Designing an antibody Fv against 2,4-dihydroxyhept-2-ene-1,7-dioic acid aldolase

The target, from Pseudomonadales (residues written without a prefix): MLTSHADVTTPDGARYLKRLCNHFAHKLPVELSEDRGVLRFDFGTCYLHADAAALHLKAEAADGEALARLQQVVVSHLDRFAWKEGQLPVEWR

The starting Fv (heavy chain H: and light chain L:, each numbered sequentially): VH: QVQLQQSGPRLVRPSQTLSLTCAISGDSVSNSDYLWSWIRQSPSRGLEWLGRTLYSSTWKNYYAVSVKSRITVNPDTSRNQFTLQLNSVTPEDTALYYCAREGSPDDGEPIIDYWGQGTLVTVSS VL: QSALTQPASVSGSPGQSITISCTGTSSDSWVYDEVSWYQQHPDKAPKVLLYDDSKRPSGVSSRFSGSKSGNTASLTISGLQAEDQADYHCSSWVSLDKLVFGGGTKLTVL

Co-folded model of the target and the binder:
């Protein structure tokens, strides 16, 4: 099980978290609360947590290819929903 | 009602710069709810997005990889317009060029909701 | 090469239903992208028909419907009419620096 983390600086993390979870709820199992979310893809799981300063992401998957795909799907949708801020920097570590 | 009116030359020689202007009425180029884009259409490549400008605290530009080294999109708030400059053109840049507005109807992905009338630009000696 | 593949042409008779497909490449099979559909009559700019796979903007007939399963999106036109004869383009808004269109499908109404 490989894991990766990213902290995305934004004042709107809770809004993006909710938008991401609501978007995927029709496509895969999703858990959503006010400031936390879980996206359960067939190839991995993404955990989301928002506070006033950031959207915090944790991606976990069985191998490096699956982890990279999970990261890409999550970030591409974050970019889509956060386009008014311009492209938000996302650094996976 | 929003309207996009294009202008610019229809014939450009190879190696020169293609320049087109899109004048906006019914909205502002600095409206942060929208992106302002250039798209072209040719028989060989179909519709091809070239680039866009966005006002979000500052002006930001985003360009397609295929033209990134040659393209500039410039907003002009005083004239309420935005321009396309495409440098070093070749006959492969011959196309019908459109300006466009993109916006999000449901706070989701943008769609193109208004298009200019189109300008056929021929690149030929 | 285009990331979205459409059939070059489809045809149907008035009153029938037709479906136009839009399929992503293998590199897009892991991306849960949404597609939009644009209608383009001859000598006119495209106009949006559907977004977010299946949503209709105000003013678009309910005869136009859409779906997406995995890596393939579908536009269905029911009750085909002569004015539906046009080119149809799918697109995917990938990121701020990437908007992709399919190759387009010419619909002929016989």
């Amino acid at each position: 099980m490989l894991t990766s983390h990213a902290d995305v600086t934004t004042p709107d993390g809770a809004r993006y978290l909710k938008r991401l979870c609501n978007h995927f709820a029709h496509k895969l199992p999703v858990e959503l609360s006010e400031d936390r979310g879980v996206l359960r893809f067939d190839f991995g799981t993404c955990y989301l947590h928002a506070d006033a300063a950031a959207l915090h992401l944790k991606a976990e998957a069985a191998d490096g290819e699956a982890l990279a795909r999970l990261q890409q799907v999550v970030v591409s949708h974050l970019d889509r929903f956060a386009w008014k801020e311009g492209q938000l920097p996302v650094e996976w570590r | 009602q929003v309207q996009l009116q294009q202008s610019g030359p229809r014939l450009v020689r190879p190696s020169q710069t293609l320049s087109l202007t899109c004048a906006i009425s019914g909205d502002s180029v600095s409206n942060s709810d929208y992106l302002w884009s250039w798209i072209r259409q040719s028989p060989s490549r179909g519709l091809e997005w070239l680039g866009r400008t966005l006002y979000s605290s500052t002006w930001k530009n985003y360009y397609a990889v295929s033209v990134k080294s040659r393209i500039t999109v410039n907003p002009d708030t005083s004239r309420n317009q935005f321009t396309l400059q495409l440098n070093s053109v070749t006959p492969e840049d011959t196309a019908l060029y459109y300006c466009a507005r993109e916006g999000s109807p449901d706070d989701g992905e943008p769609i193109i909701d208004y298009w200019g009338q189109g300008t056929l630009v021929t690149v030929s000696s | 090469q285009s990331a979205l593949t459409q059939p070059a042409s489809v045809s149907g008779s008035p009153g029938q239903s037709i479906t136009i497909s839009c399929t992503g490449t293998s590199s897009d099979s892991w991306v849960y992208d949404e597609v939009s559909w644009y209608q383009q009559h001859p000598d006119k700019a495209p106009k949006v028909l559907l977004y977010d796979d299946s949503k209709r903007p105000s003013g678009v007939s309910s005869r136009f419907s859409g779906s997406k399963s995995g890596n393939t999106a579908s536009l269905t036109i029911s009750g085909l009419q002569a004015e539906d004869q046009a080119d149809y383009h799918c697109s995917s808004w990938v990121s701020l620096d990437k908007l992709v269109f399919g190759g387009g499908t010419k619909l002929t109404v016989l």

All structures and outcomes here are computed predictions, and none has been confirmed by experiment.

1. Q: How is a mutant with H:p.Asp106Glu, L:p.Trp30Gln and L:p.Asp33Glu expected to bind relative to the starting template? A: Binding is likely impaired, so the template stays. L:Asp33 in CDR-L1 rests against target Arg80 and forms a salt bridge with it. Glutamate keeps the charge but loses both contacts, suggesting that reach matters. The other two side chains have little or no contact before or after, though H:Asp107 loses a backbone hydrogen bond to Arg19. No single substitution can be blamed.

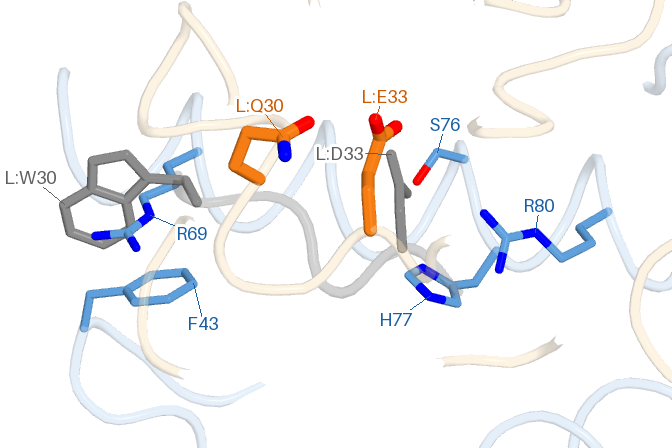
L:p.Asp33Glu and L:p.Trp30Gln, with old side chains gray, new ones orange and target residues, including His77 and Arg80, blue. Throughout, dashed lines are the polar contacts of just the one model drawn; the description keeps to bonds found in a majority of the models.

2. Q: Is L:p.Trp93Phe expected to keep, gain or lose binding? A: It is likely to gain, and becomes the template. The smaller CDR-L3 ring still lies against Arg80 and Trp83, although the backbone hydrogen bond to Arg80 goes. Meanwhile L:Tyr32 leaves Phe24 and Phe41, and L:Trp30 settles onto that hydrophobic patch. H:Ser56 also reaches Glu85, and H:Glu109 reaches Phe81. The benefit may come from this wider repacking.

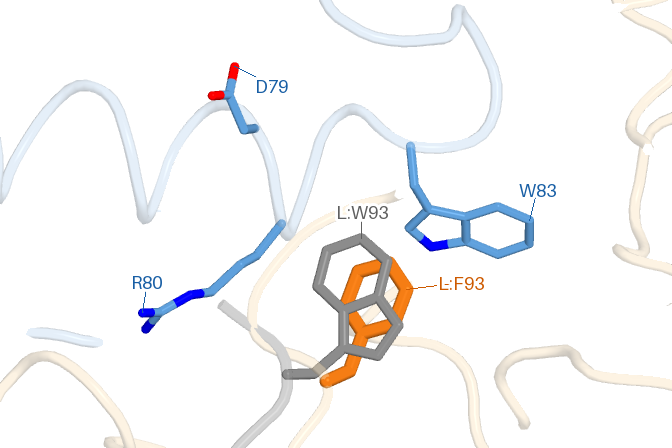
L:p.Trp93Phe beside target Asp79, Arg80 and Trp83.

3. Q: Do H:p.Asp33Trp, H:p.Pro110Ile and L:p.Trp30Leu make the association less stable? A: Yes, it is predicted to be far less stable. L:Trp30 covers Phe24, Lys27, Leu28, Phe41, Val73 and His77, whereas leucine holds none of them. In CDR-H1, tryptophan still touches Lys84 but cannot replace the salt bridge from H:Asp33. H:Ile110 meets Trp83 as proline does. The binder shifts, and both the vacated patch and the lost charge pair plausibly contribute.

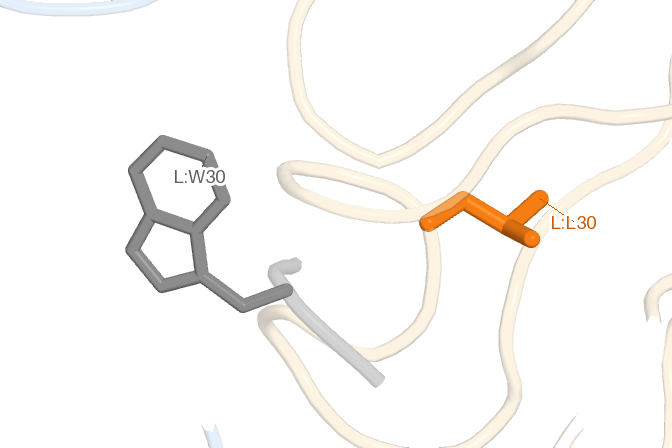
L:p.Trp30Leu, with the old binder laid onto the new pose and no target residue near enough to draw.

4. Q: Do H:p.Leu35Ala, H:p.Lys60Leu and H:p.Glu109Pro hurt or help binding? A: They are predicted to hurt greatly. H:Ala35 retains contact with Trp83, and H:Pro109 with Arg80 and Phe81. In CDR-H2, however, H:Lys60 donates a hydrogen bond to the Glu85 backbone, which a leucine side chain cannot do. The pose moves, and H:Asp33 loses its salt bridge to Lys84. The contacts cast suspicion on the lysine's removal without isolating it.

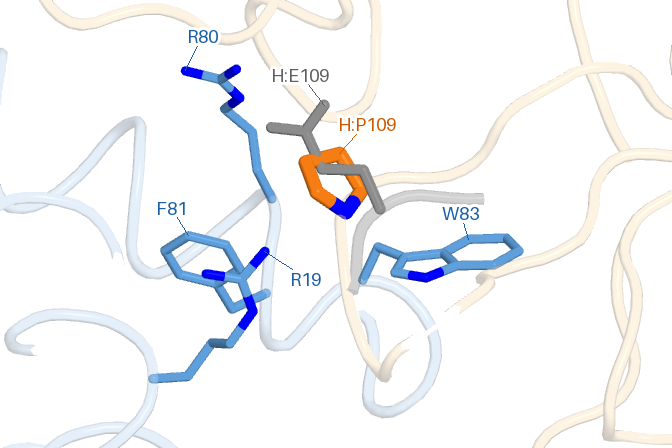
H:p.Glu109Pro among target Arg19, Arg80, Phe81 and Trp83.

5. Q: Are H:p.Tyr34Lys, H:p.Ser56Ala and L:p.Phe93Val bad news for binding? A: Yes, predicted binding suffers. Without its hydroxyl, H:Ala56 touches Lys84 but no longer hydrogen-bonds to its backbone. L:Val93 seems too short to reach Arg80 and Trp83 as phenylalanine does. H:Tyr34 only grazes Trp83, and lysine finds no lasting partner there. The binder also repositions, so the cost is hard to apportion.

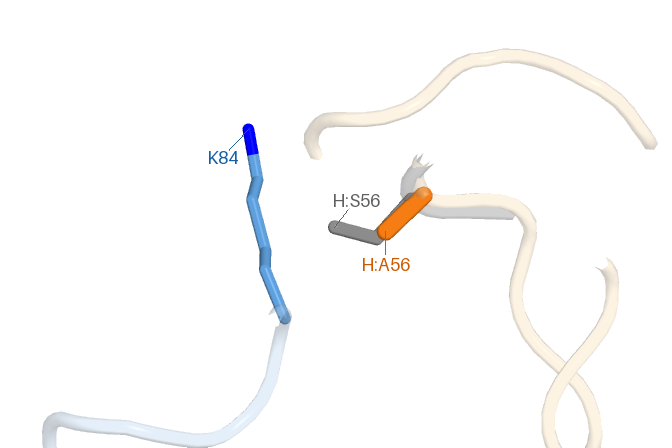
H:p.Ser56Ala near target Lys84, with the old binder laid onto the new pose.

6. Q: Would the H:p.Lys60Leu mutant outcompete the template for the target? A: No, it is predicted to lose by a wide margin. The hydrogen bond to the Glu85 backbone disappears, and leucine merely brushes Trp83, Lys84 and Gly86. The pose changes, also breaking the H:Asp107 salt bridge to Arg15 and the H:Gly108 backbone hydrogen bond to Trp83. Lysine's amino group appears to help hold the binder in place, and its loss could be enough to explain mutant 4.

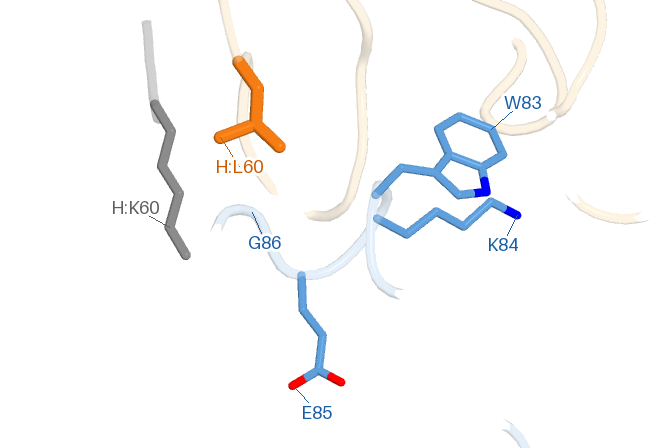
H:p.Lys60Leu beside target Trp83, Lys84, Glu85 and Gly86.

7. Q: What is the expected outcome of H:p.Leu54Val, L:p.Glu34Thr and L:p.Leu96Val relative to the template? A: Binding is likely impaired. All three side chains get shorter. L:Val96 in CDR-L3 keeps Trp83 but lets go of the loop residues Gly86 and Gln87. L:Thr34 stays against His23, without glutamate's hydrogen bond to it or salt bridge to Arg19. H:Val54, like leucine, only skims the target. Lost reach may be the common problem.

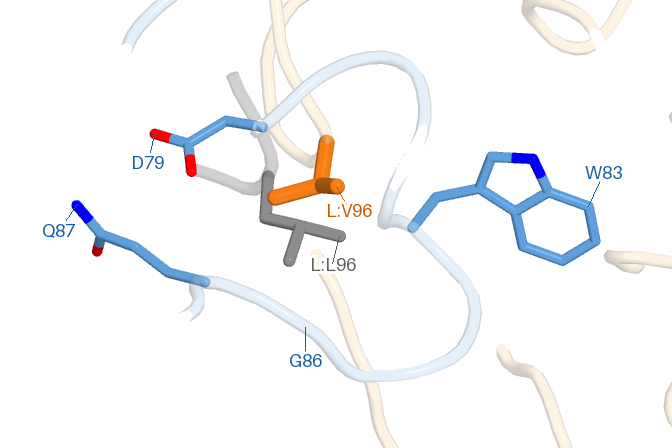
L:p.Leu96Val with target Asp79, Trp83, Gly86 and Gln87.

8. Q: Should we expect H:p.Ser56Gly, H:p.Asp107Pro and L:p.Phe93Thr to keep, gain or lose binding? A: This mutant is likely to lose binding. Glycine gives up serine's hydrogen bond to the Lys84 backbone, proline removes the CDR-H3 salt bridge to Arg15, and threonine leaves only a faint touch on Arg80 in place of aromatic packing against Arg80 and Trp83. The binder shifts, and any of these losses could contribute.

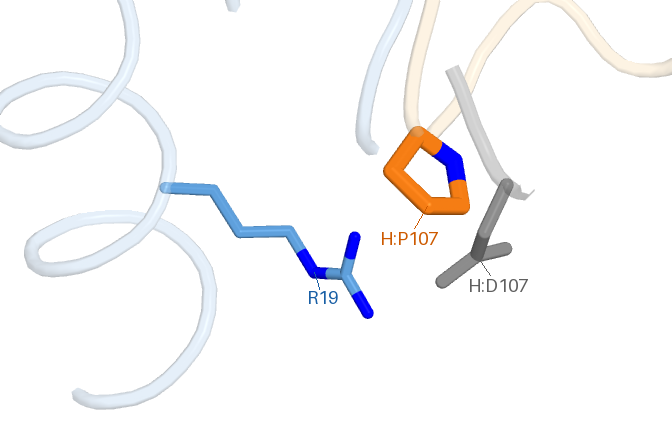
H:p.Asp107Pro near target Arg19, with the old binder laid onto the new pose.

9. Q: Is the complex less stable with H:p.Ser104Gly, H:p.Asp107Ser and L:p.Glu34Gln? A: Yes, its modelled stability falls. Two negative charges facing helical arginines disappear: H:Ser107 loses Arg15, and L:Gln34 loses Arg19. The glutamine still leans on His23 but makes no hydrogen bond to it. H:Ser104 has only a marginal contact with Trp83 to give up. Poorer charge pairing is a reasonable inference, even though L:Asp33 gains a salt bridge to Arg80.

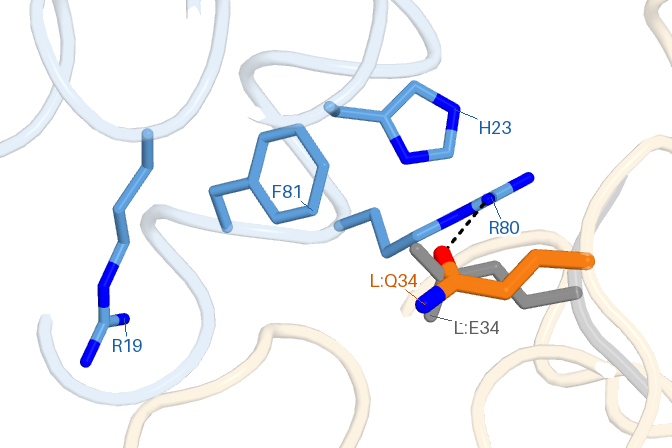
L:p.Glu34Gln with target Arg19, His23, Arg80 and Phe81.

10. Q: Does H:p.Asp107Met hurt or help binding? A: It hurts predicted binding severely. Uncharged methionine cannot pair with Arg15, and the residue makes a backbone hydrogen bond to Arg19 instead. Farther away, L:Trp30 slips off Phe24 and Lys27. Because this substitution stands alone, it argues that the carboxylate facing Arg15 matters, in keeping with the proline and serine mutants.

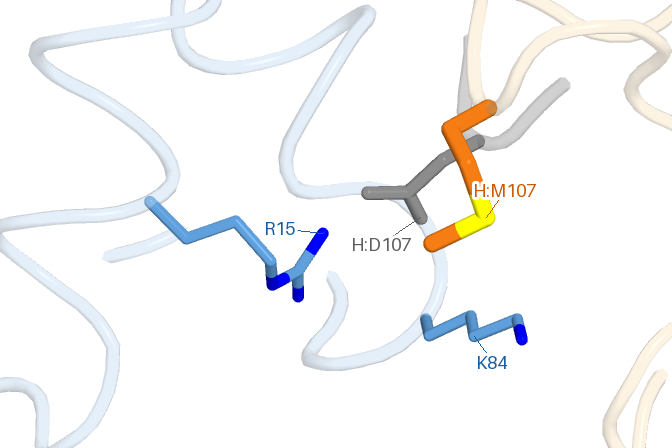
H:p.Asp107Met with target Arg15 and Lys84.

11. Q: Is it bad news for binding to combine H:p.Glu109Pro, L:p.Trp30Phe and L:p.Glu34Ile? A: No, predicted binding rises, and all three enter the template. H:Pro109 preserves contact with Arg80 and Phe81 and may stiffen CDR-H3. L:Phe30 gives up Lys27 and Leu28 but adds Phe43 to Phe24, Phe41, Val73 and His77, a largely aromatic setting that suits its ring. L:Ile34 sits against His23 without glutamate's polar bonds, so those are dispensable in this combination. The credit belongs to the set.

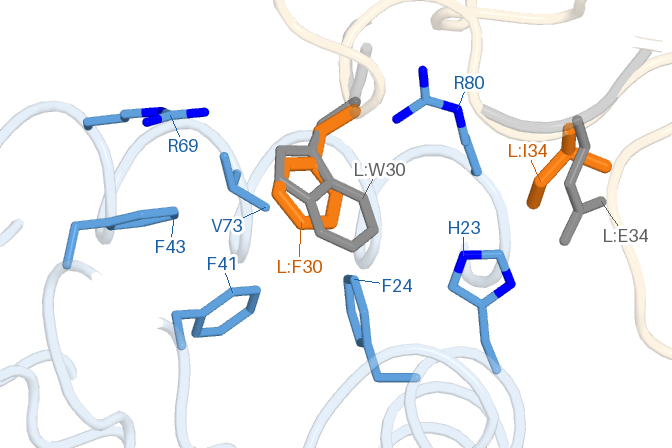
L:p.Trp30Phe and L:p.Glu34Ile with target residues including His23, Phe24, Phe41, Phe43 and Val73.

12. Q: Would the reversion L:p.Phe30Trp outcompete the template? A: Plausibly not; they are predicted to be evenly matched, and phenylalanine stays. Tryptophan covers the same patch and adds Lys27, Leu28 and a backbone hydrogen bond to Arg80, while L:Phe93 loses touch with Trp83. Either ring seems to serve, so the preceding gain probably owes more to the other two substitutions.

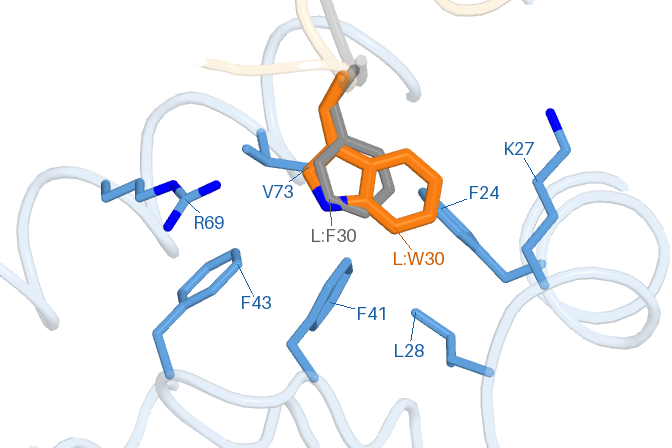
L:p.Phe30Trp with target residues including Phe24, Lys27, Leu28, Phe41 and Phe43.

13. Q: How should binding with H:p.Leu54Tyr, H:p.Ser104Thr and L:p.Phe30Trp compare with the template's? A: It is likely much impaired. Both heavy-chain positions go from glancing contact to pressing against Trp83, and the tyrosine also hydrogen-bonds to its backbone. Yet Trp83 loses its hydrogen bond with the H:Gly108 backbone and its contact with L:Phe93. L:Trp30 stays on the hydrophobic patch, though without His77. Since that substitution is neutral alone, crowding around Trp83 is a plausible cause.

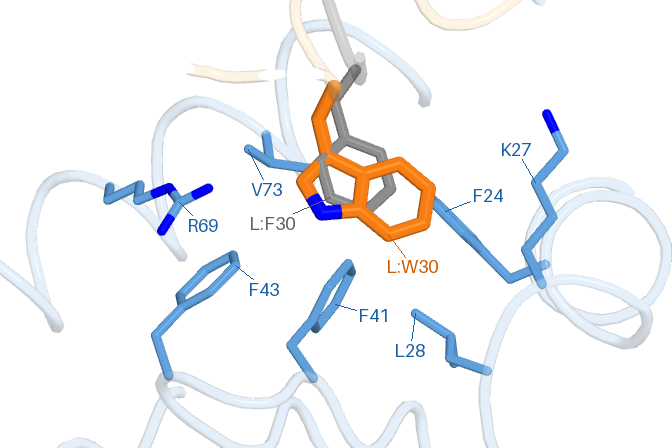
L:p.Phe30Trp with target residues including Phe24, Phe41, Phe43 and Val73.

14. Q: Is H:p.Leu54Tyr alone expected to keep, gain or lose binding? A: It is likely to lose binding. Where leucine hardly reaches the target, this CDR-H2 tyrosine again lies against Trp83 and bonds to its backbone, and again H:Gly108 and L:Phe93 lose their hold on that residue. New contacts can apparently displace more useful ones. The drop is smaller than in mutant 13, suggesting that the accompanying substitutions add to the cost there.

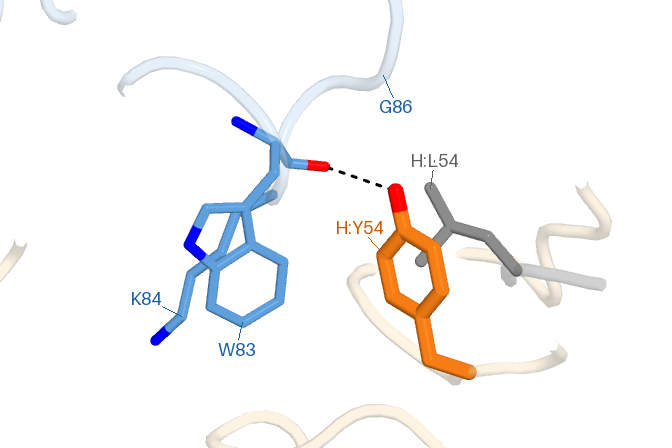
H:p.Leu54Tyr beside target Trp83, Lys84 and Gly86.

15. Q: Do H:p.Ser56Lys, H:p.Lys60Leu and H:p.Glu102Leu destabilize the association? A: Yes, it is predicted to be far less stable. The mutant cannot be placed reliably on the target, so there are no new contacts to explain the result. In the template, H:Ser56 and H:Lys60 hydrogen-bond to the backbones of Lys84 and Glu85, respectively, while H:Glu102 has no consistent partner. The lysine substitution, already costly alone, is a likely contributor.

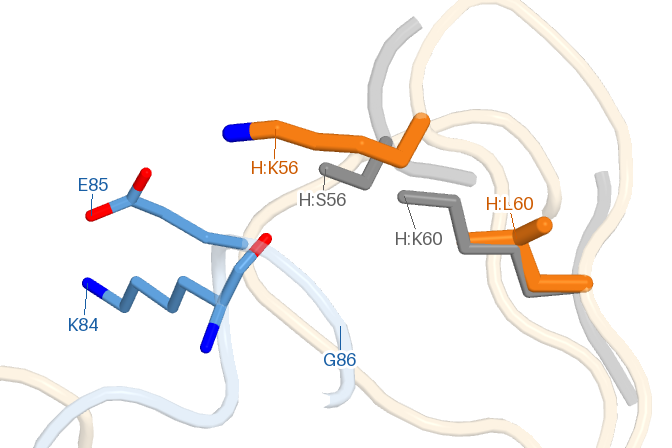
H:p.Ser56Lys and H:p.Lys60Leu near target Lys84, Glu85 and Gly86, with the mutant laid onto the template's pose.

16. Q: Do H:p.Leu35Ala, H:p.Pro105Val and L:p.Val35Ile hurt or help? A: They are predicted to help binding, and all three join the template. H:Ala35 in CDR-H1 still meets Trp83, while the other two positions have no lasting target contact before or after. H:Glu102 now rests against Trp83, perhaps using room left by leucine, and H:Tyr62 reaches Gly86. However, H:Asp33 and H:Ser56 lose their polar bonds to Lys84. The contacts explain the gain only partly and single out no substitution.

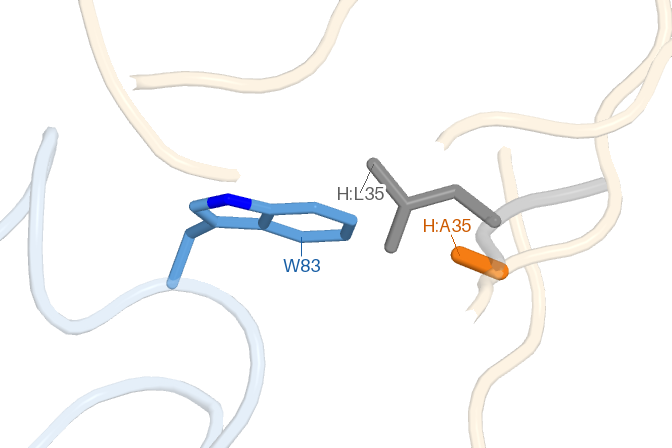
H:p.Leu35Ala beside target Trp83.

17. Q: Are H:p.Asp106Tyr, H:p.Pro109Asp and L:p.Phe93Tyr bad news for binding? A: Yes, predicted binding suffers greatly. H:Tyr106 loses the backbone hydrogen bond to Arg19. H:Asp109 forms a salt bridge with that arginine but abandons proline's contacts with Arg80 and Phe81. L:Tyr93 holds Arg80 but leaves Trp83, and H:Tyr62 detaches from Gly86 and Gln87. The new charge pair apparently cannot make up for these combined losses.

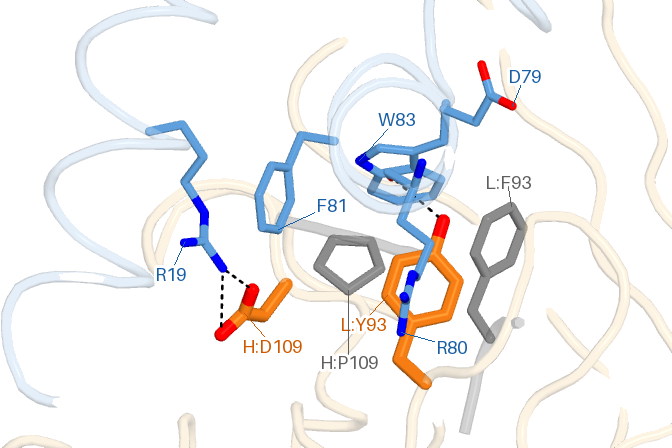
L:p.Phe93Tyr and H:p.Pro109Asp with target Arg19, Asp79, Arg80, Phe81 and Trp83.

The best design overall is mutant 16, which has a confidently modelled interface and is predicted to bind far better than the start. It carries H:p.Leu35Ala, H:p.Pro105Val, H:p.Glu109Pro, L:p.Trp30Phe, L:p.Glu34Ile, L:p.Val35Ile and L:p.Trp93Phe.

Its sequence: VH: QVQLQQSGPRLVRPSQTLSLTCAISGDSVSNSDYAWSWIRQSPSRGLEWLGRTLYSSTWKNYYAVSVKSRITVNPDTSRNQFTLQLNSVTPEDTALYYCAREGSVDDGPPIIDYWGQGTLVTVSS VL: QSALTQPASVSGSPGQSITISCTGTSSDSFVYDIISWYQQHPDKAPKVLLYDDSKRPSGVSSRFSGSKSGNTASLTISGLQAEDQADYHCSSFVSLDKLVFGGGTKLTVL

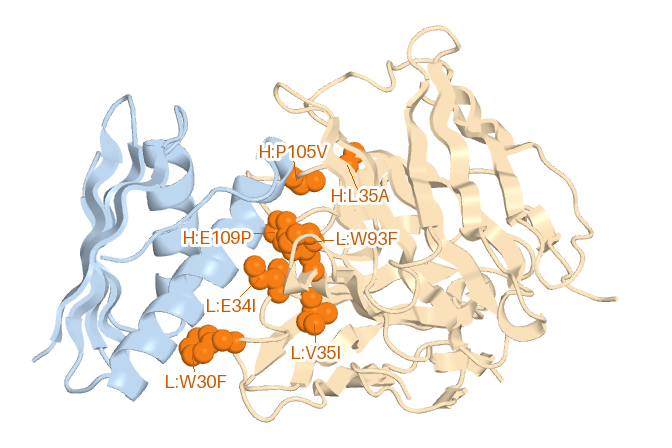
The whole final complex, with the target pale blue, the binder pale orange and side chains that differ from the start as orange spheres.

The predictions favor a close but uncrowded fit around target Trp83. Compact H:Ala35, H:Ser104 and H:Pro110 surround it, together with H:Glu102, L:Leu96 and the H:Gly108 backbone. L:Phe93 spans Trp83 and Arg80 and does better than tryptophan, while valine, threonine and tyrosine appear there only in losing combinations. The patch formed by Phe24, Phe41, Phe43, Val73 and His77 suits an aromatic ring, either L:Phe30 or L:Trp30. Nonpolar H:Pro109 and L:Ile34, introduced together, sit well against Arg80, Phe81 and His23.

Among polar contacts, the predictions most clearly favor acidic H:Asp107 facing Arg15 and the hydrogen-bond donor H:Lys60 facing the Glu85 backbone. They argue against making either one hydrophobic, and against enlarging H:Leu54 to tyrosine, whose added contacts come with the loss of others around Trp83.